Reshaping a minibinder against a Porphyromonas DUF4286 protein

The target was a DUF4286 domain-containing protein from Porphyromonas, represented by this sequence: MDKYIYNITFHVSKAVSKEVLEYIKTSLIPIWNGYSHWDTPRLMRVHTPQEDVEAFALQYEVKSIDRLSEFNEHTDKALLLLLDAYPQKVMPFSVLMQEEVWDA

The starting design was an 80-residue minibinder: DAARRLLRSQNEINRRRGRGEEIPESLIEEVKSAARDFVREALATGDPQNIAAAQIVLAAVIIHFAGGEPEPEDLELLNA

Here is the predicted structure of the unmutated complex.
């Protein structure tokens, strides 16, 4: 069975990275958890050599790929509020990943 | 605003790829254009942290959505 992961990585100016991380934990994730077609959030700090930037990856398992546009309507407001609160300091990069299965 | 365009174009590409649909060249050009504009906006702030964050995402857009083929404009922005 194919398993899809939505990954969004936030590249954040270091000066505001603590505040942005707290917003992700306390506002964004709770709102996104309300969306019934995504589950199992994982939040990770991405270790990077770039000293000016912190990177945080948020991943969700996707129950229904056909509902990604509906996800935008449910979840975009919280994300857009984050972007507007920290103009030019938060750069999201998102990819859809598919779990590859292998026979050992 | 460039950040909103970038987010929306990325999510639409992701949606189409997840459904096995082809990605129109115009959508690839839009995501590249939004990422370039975000770097230009970051450069206008003069804040090296903003600039670094925007440049990382432009590079990721080129690799992930544009086949890893930077244009001269991309190289100029990445080296600014």
């Amino acid at each position: 069975m194919d398993k899809y992961i939505y990954n969004i990585t936030f590249h954040v100016s270091k000066a505001v990275s603590k505040e942005v991380l707290e917003y992700i934990k306390t506002s964004l994730i709770p709102i996104w958890n309300g969306y019934s077609h995504w589950d199992t959030p994982r939040l990770m700090r991405v270790h990077t050599p770039q000293e000016d930037v912190e990177a945080f990856a948020l991943q969700y398992e996707v129950k229904s790929i056909d509902r990604l546009s509906e996800f935008n309507e449910h979840t975009d407001k919280a994300l857009l509020l984050l972007l507007d609160a920290y103009p030019q300091k938060v750069m999201p990069f998102s990819v859809l990943m598919q779990e590859e299965v292998w026979d050992a | 605003d460039a950040a909103r365009r970038l987010l929306r174009s990325q999510n639409e590409i992701n949606r189409r790829r997840g459904r096995g649909e082809e990605i129109p060249e115009s959508l690839i050009e839009e995501v590249k254009s939004a990422a370039r504009d975000f770097v230009r906006e970051a450069l206008a702030t003069g804040d090296p942290q903003n600039i670094a964050a925007a440049q990382i995402v432009l590079a990721a857009v080129i690799i992930h959505f544009a086949g890893g083929e930077p244009e001269p404009e991309d190289l100029e922005l990445l080296n600014a």

Nothing was measured in a lab; all structures and effects on binding were computed predictions.

The site on the target included strands carrying H11, S13 and the stretch from V90 to L96, a helical flank from L68 to D84, and loops bearing K14, D52, Q88 and K89. The binder's first helix lay against the flank and the adjoining strand, its second passed the target's Q88, and its third crossed the strands from the target's S13 to F93.

The first variant carried Q49E, near the start of the binder's third helix. Of the two, the starting design and this variant, the better predicted binder was the starting design. Glutamine had rested against the target's S13, K14 and D52 and hydrogen-bonded to the backbone of K14 and A15. Glutamate kept those contacts but brought a negative charge close to the target's D52, so repulsion was the likely cost.

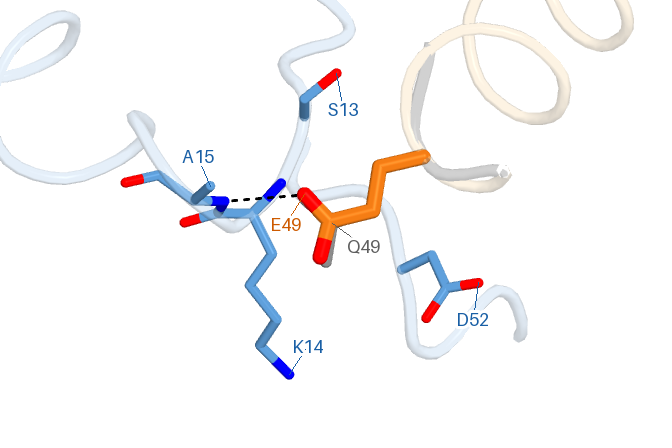
Q49E beside target S13, K14, A15 and D52, with the old side chain in gray, the new one in orange and target residues in blue. Each close-up shows one of several predicted models, with close polar atoms joined by dashes; a bond that most other predictions lack is treated as absent in the text.

I56Y, in the middle of the third helix, was a large loss for predicted binding. Isoleucine had fitted against the target's H11, Q50 and V53, whereas tyrosine reached only H11. The binder's N50 also lost its hydrogen bonds to the target's S13, although binder Q49 gained one. The ring was probably too bulky for this spot.

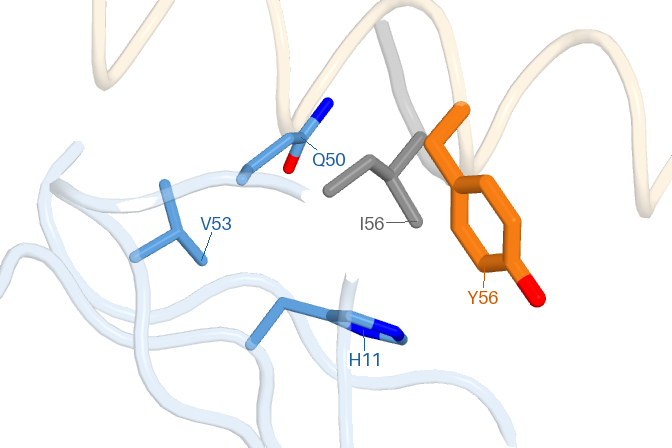
I56Y with target H11, Q50 and V53.

The pair E41Y and Q49V, in the second and third helices, was worth a look because it impaired modelled binding. Tyrosine gave up glutamate's hydrogen bond to the target's Q88 and scarcely reached that residue. Valine, with no polar side-chain atoms, lost the bonds to the backbone of the target's K14 and A15. Either replacement could have been responsible.

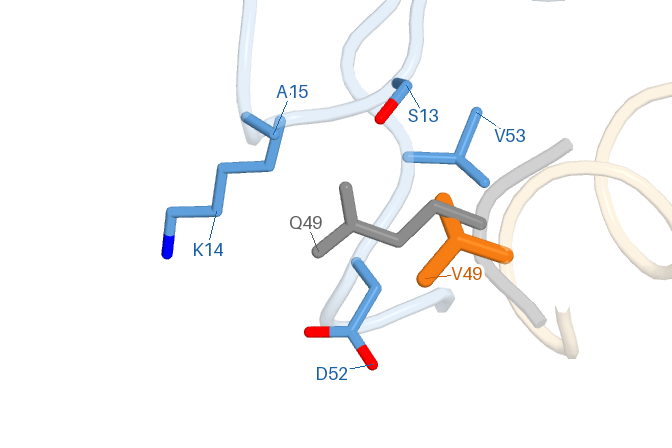
Q49V with target S13, K14, A15, D52 and V53.

The predicted consequence of P48N, at the start of the third helix, was preserved binding. Proline and asparagine both only grazed the target's D52, so there seemed to be little at stake here. The starting design remained the best design so far.

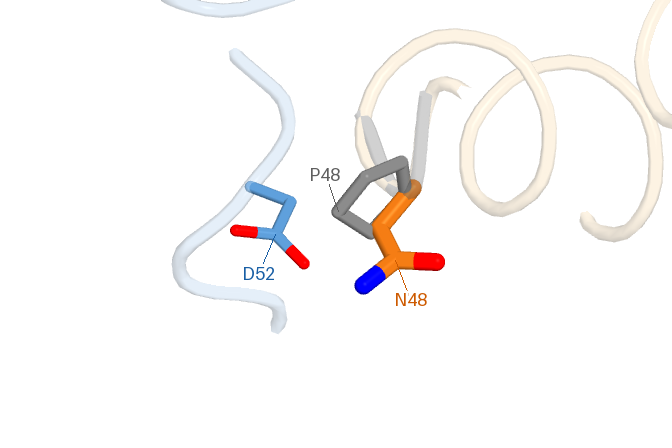
P48N with target D52.

As a variant of the starting design, R15E in the first helix was a stronger predicted binder. Like arginine, glutamate lay against the target's L68 and S69, but it added a hydrogen bond to N72, whose amide can donate to a carboxylate. That bond may have outweighed the losses nearby: the binder's R19 gave up its salt bridge to the target's D66, and binder N11 its hydrogen bonds to target Y6 and S94. R15E was carried forward.

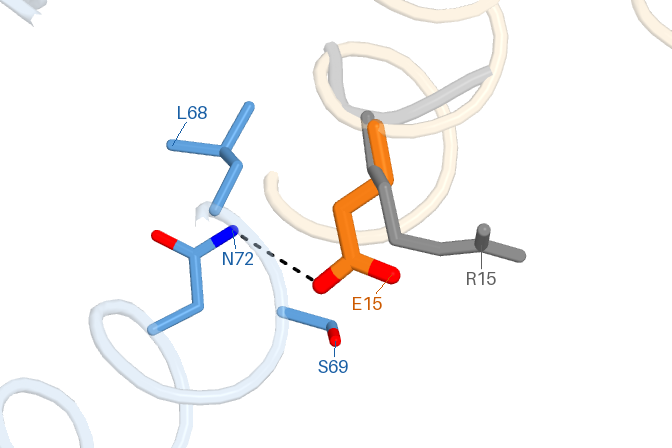
R15E with target L68, S69 and N72.

Computed against the best design so far, Q49M with N50A came out strongly negative for binding. Methionine lost glutamine's hydrogen bonds to the target's S13, K14 and A15, and alanine lost asparagine's bonds to the target's S13 and K89. Together they stripped the polar attachments from this end of the third helix, a plausible cause, though their shares could not be separated.

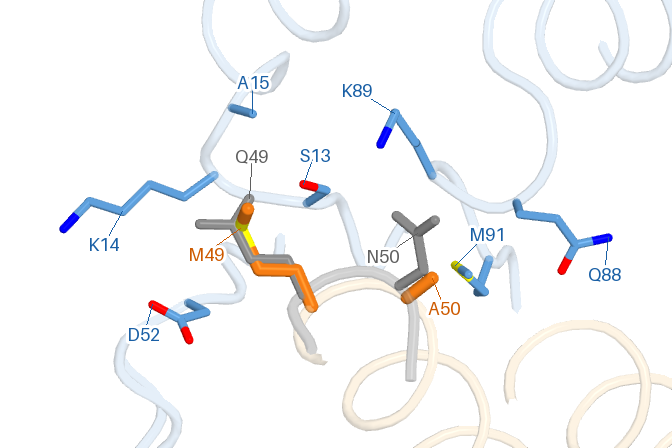
Q49M and N50A with target S13, K14, A15, D52, Q88 and K89.

Between the best design so far and its N50D variant, neither was predicted to bind better. Aspartate kept the hydrogen bonds to the target's S13 and turned the bond to K89 into a salt bridge, while losing contact with Q88. It looked like an even trade between polar side chains of similar shape, and asparagine stayed.

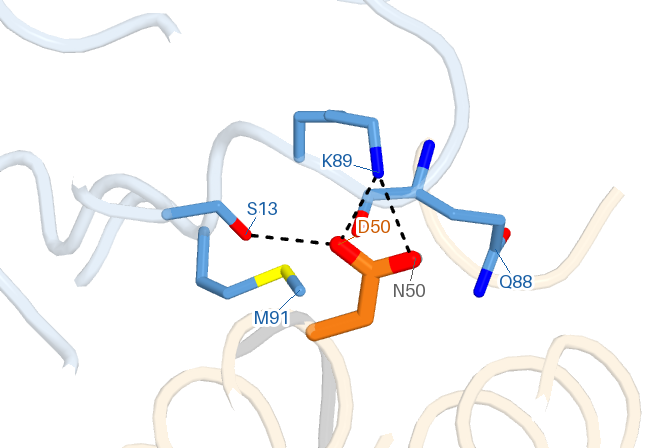
N50D with target S13, Q88, K89 and M91.

A52G, in the third helix, was a gain for predicted binding. Alanine had leaned on the target's Q50, while glycine hardly met Q50 or V53, and the binder's N14 stopped packing against the target's L96. These contacts did not explain the gain, and glycine usually makes a helix less stable. A52G joined R15E in the best design so far.

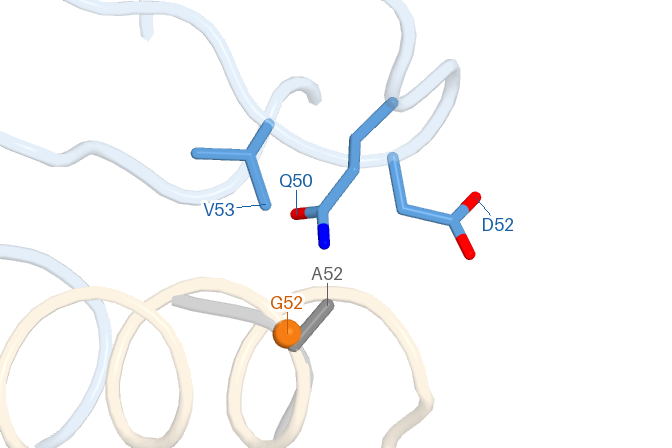
A52G with target Q50, D52 and V53.

G18A, toward the end of the first helix, deserved attention because it severely impaired predicted binding. Glycine had only skimmed the target's I65 and L96, and the added methyl group pressed on I65. New hydrogen bonds appeared elsewhere, but the binder's Q10 and N14 lost theirs to the target backbone at P92 and L96, respectively. Even a small side chain here may have nudged the helix out of position along the strand.

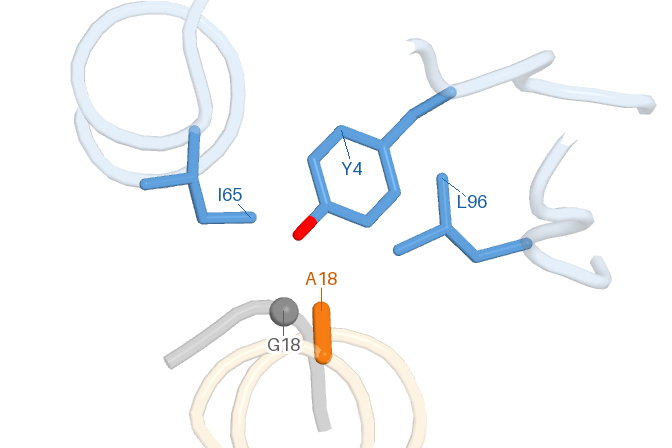
G18A with target Y4, I65 and L96.

The modelled consequence of combining F38Y, in the second helix, with N50D was strengthened binding. Tyrosine kept phenylalanine's packing against the target's Q88 and M91 and added hydrogen bonds involving Q88 and the backbone of V90. In the model of the best design so far, binder N50 had hydrogen-bonded only to the target's K89; aspartate formed a salt bridge there and also bonded to the target's S13.

The earlier neutral result for N50D hinted that tyrosine's hydroxyl mattered. But that comparison had been made before A52G, and F38Y was not tried alone, so the credit belonged to the pair. Both were carried forward.

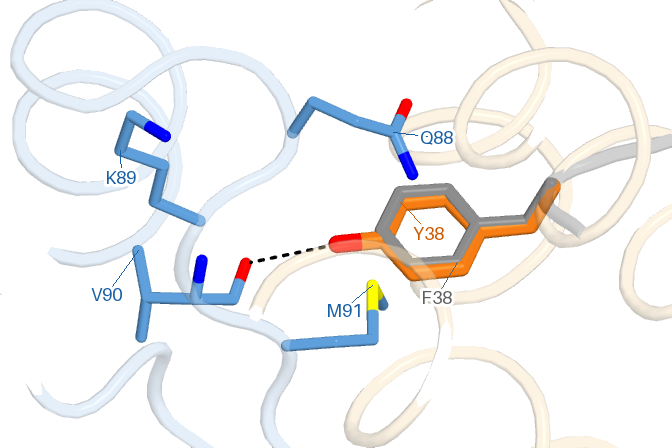
F38Y with target Q88, K89, V90 and M91.

As a variant of this new design, D50A was expected to be a weaker binder. Alanine still touched the target's Q88 but lost the hydrogen bonds to S13 and the salt bridge to K89. The binder's D47 lost its own bridge to that lysine as well. Position 50 appeared to need a polar group that could link the target's strand and loop.

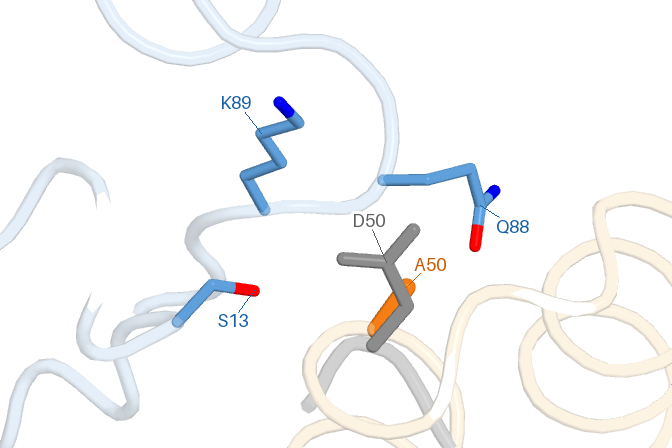
D50A with target S13, Q88 and K89.

When E15Q and Y38K were computed together against the best design so far, the outcome was negative for binding. Glutamine hydrogen-bonded to the target's S69 instead of N72. Lysine still reached the target's Q88 and M91, but it lacked the ring's packing against Q88 and the bond to the V90 backbone. The loss could have arisen at either position.

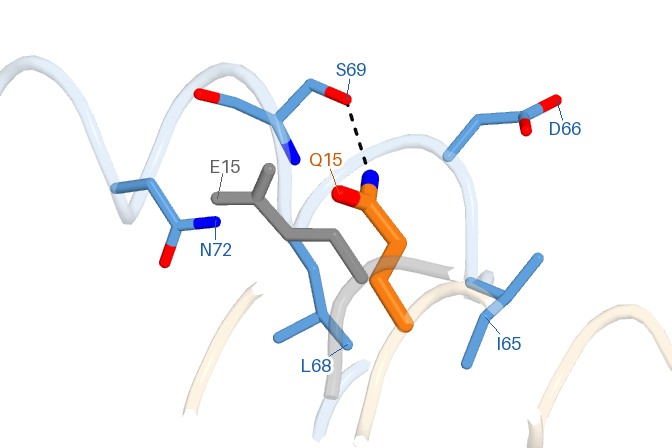
E15Q with target I65, D66, L68, S69 and N72.

The next variant paired L7V in the first helix with F65M in the third, and of the two designs, the best design so far was the better predicted binder. Valine kept leucine's contacts with the target's L79 and L80, while methionine held on to the target's F93 but lost V95. The salt bridge from binder R4 to target D84 also disappeared. Thinner hydrophobic packing at one or both positions was a reasonable reading.

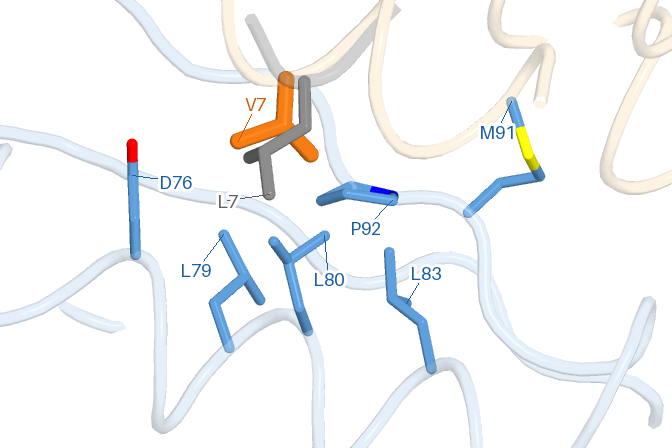
L7V with target D76, L79, L80, L83, M91 and P92.

N11R, in the first helix, was neutral for predicted binding. Arginine stayed against the target's N72 and replaced a hydrogen bond to D76 with a salt bridge. Charged groups must shed water to pair up, which may have cancelled any benefit. The replacement was not kept.

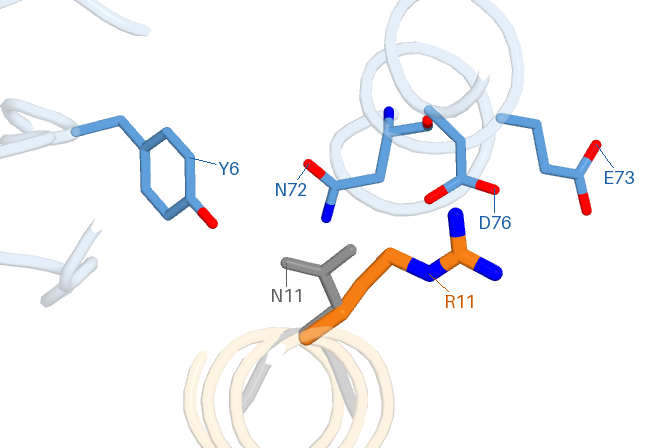
N11R with target Y6, N72, E73 and D76.

A53G, in the third helix, was worth noting because it did not move predicted binding. Alanine had sat against the target's H11 and V53, and glycine all but lost both. The methyl group apparently contributed little on balance, but with nothing gained, alanine stayed.

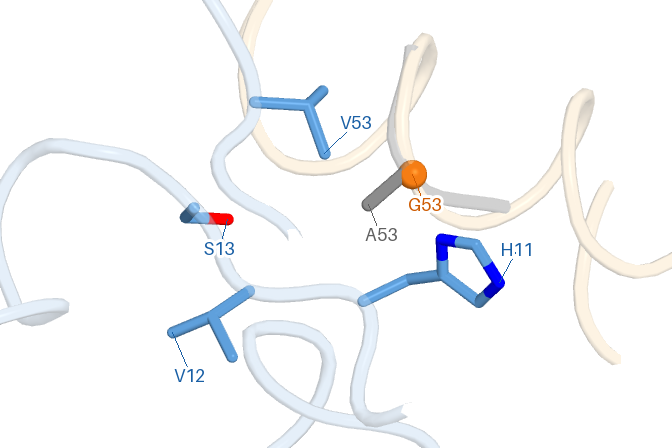
A53G with target H11, V12, S13 and V53.

The computed consequence of Q49W was weakened binding. Tryptophan spread across the target's S13, K14, A15 and D52 but made none of glutamine's hydrogen bonds. Covering this loop was seemingly a poor substitute for pairing with its backbone.

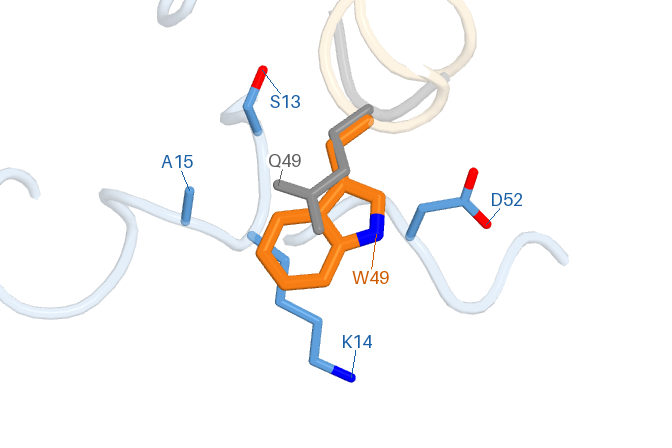
Q49W with target S13, K14, A15 and D52.

The P48A variant was predicted to bind about as well as the best design so far. Alanine, like proline, merely brushed the target's D52. Together with the asparagine result, this suggested a tolerant position at the rim of the interface. Proline was retained.

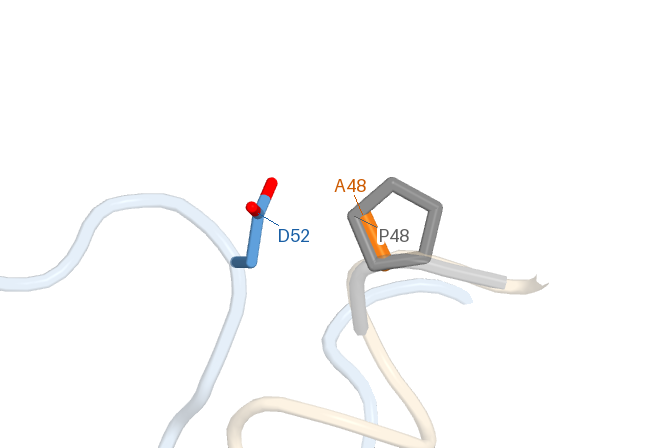
P48A with target D52.

Computed against the best design so far, L7F with E41F was strongly negative for binding. Leucine had lain against the target's L79 and L80; the ring that replaced it left L80 and reached the target's I8 and P92. Nearby, hydrogen bonds from binder Q10 to the target's P92 backbone and from binder N11 to target D76 were lost, although others formed. At position 41, phenylalanine settled against the target's Q88, which glutamate had hardly reached in this design. Crowding under the first helix was a possible cause, but neither replacement was tried alone.

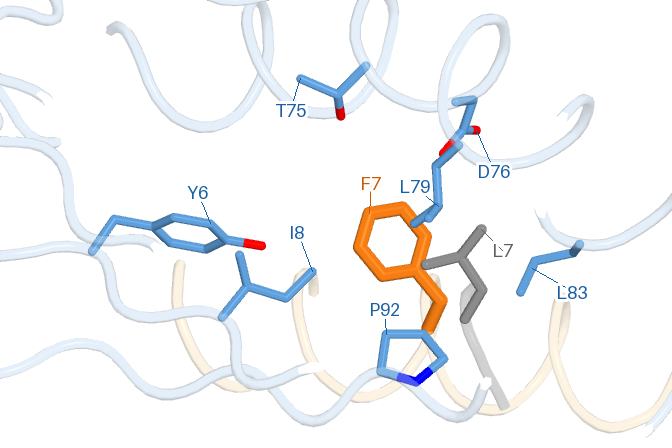
L7F with target Y6, I8, D76, L79, L83 and P92.

The best design overall carried R15E, F38Y, N50D and A52G. It was predicted to bind far better than the starting design, and its interface was modelled with confidence.

Its sequence was: DAARRLLRSQNEINERRGRGEEIPESLIEEVKSAARDYVREALATGDPQDIGAAQIVLAAVIIHFAGGEPEPEDLELLNA

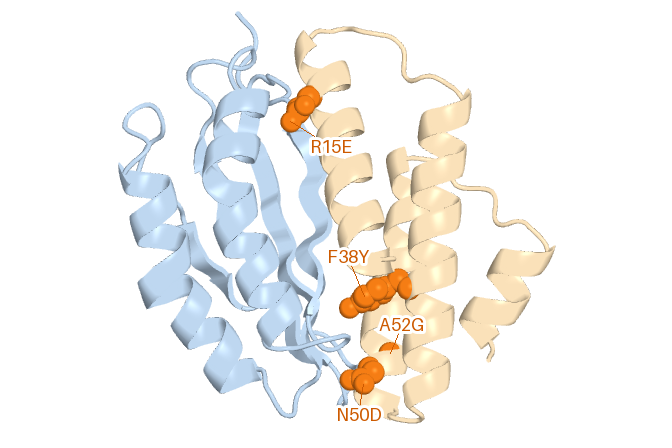
The whole final complex, with the target in pale blue, the binder in pale orange and the side chains that differ from the start as orange spheres.

Taken together, the predictions favored a binder with hydrophobic packing bordered by well-placed polar groups. In the third helix, I56 and V57 covered the target's H11, while A60, V61, H64 and F65 gathered around the target's F93. In the first helix, L7 met the target's L79 and L80, and Q10 and N14 hydrogen-bonded to the target's strand backbone. Many of these binder residues were never replaced, so their importance was inferred from the models alone.

Around that core, the favored side chains were glutamate at binder position 15, facing the target's N72, and tyrosine at 38, against the target's Q88, V90 and M91. Position 49 did best with a neutral glutamine that could bond to the target's loop backbone, and position 50 with aspartate or asparagine near the target's S13 and K89. Glycine was preferred over alanine at 18 and 52, while positions 11, 48 and 53 tolerated the replacements tried.

The predictions argued against a negative charge beside the target's D52, nonpolar side chains at binder positions 49 and 50, and added bulk at 18 or 56. More tentatively, since the evidence came from paired replacements, they also favored leaving the binder's L7, E41 and F65 as they were.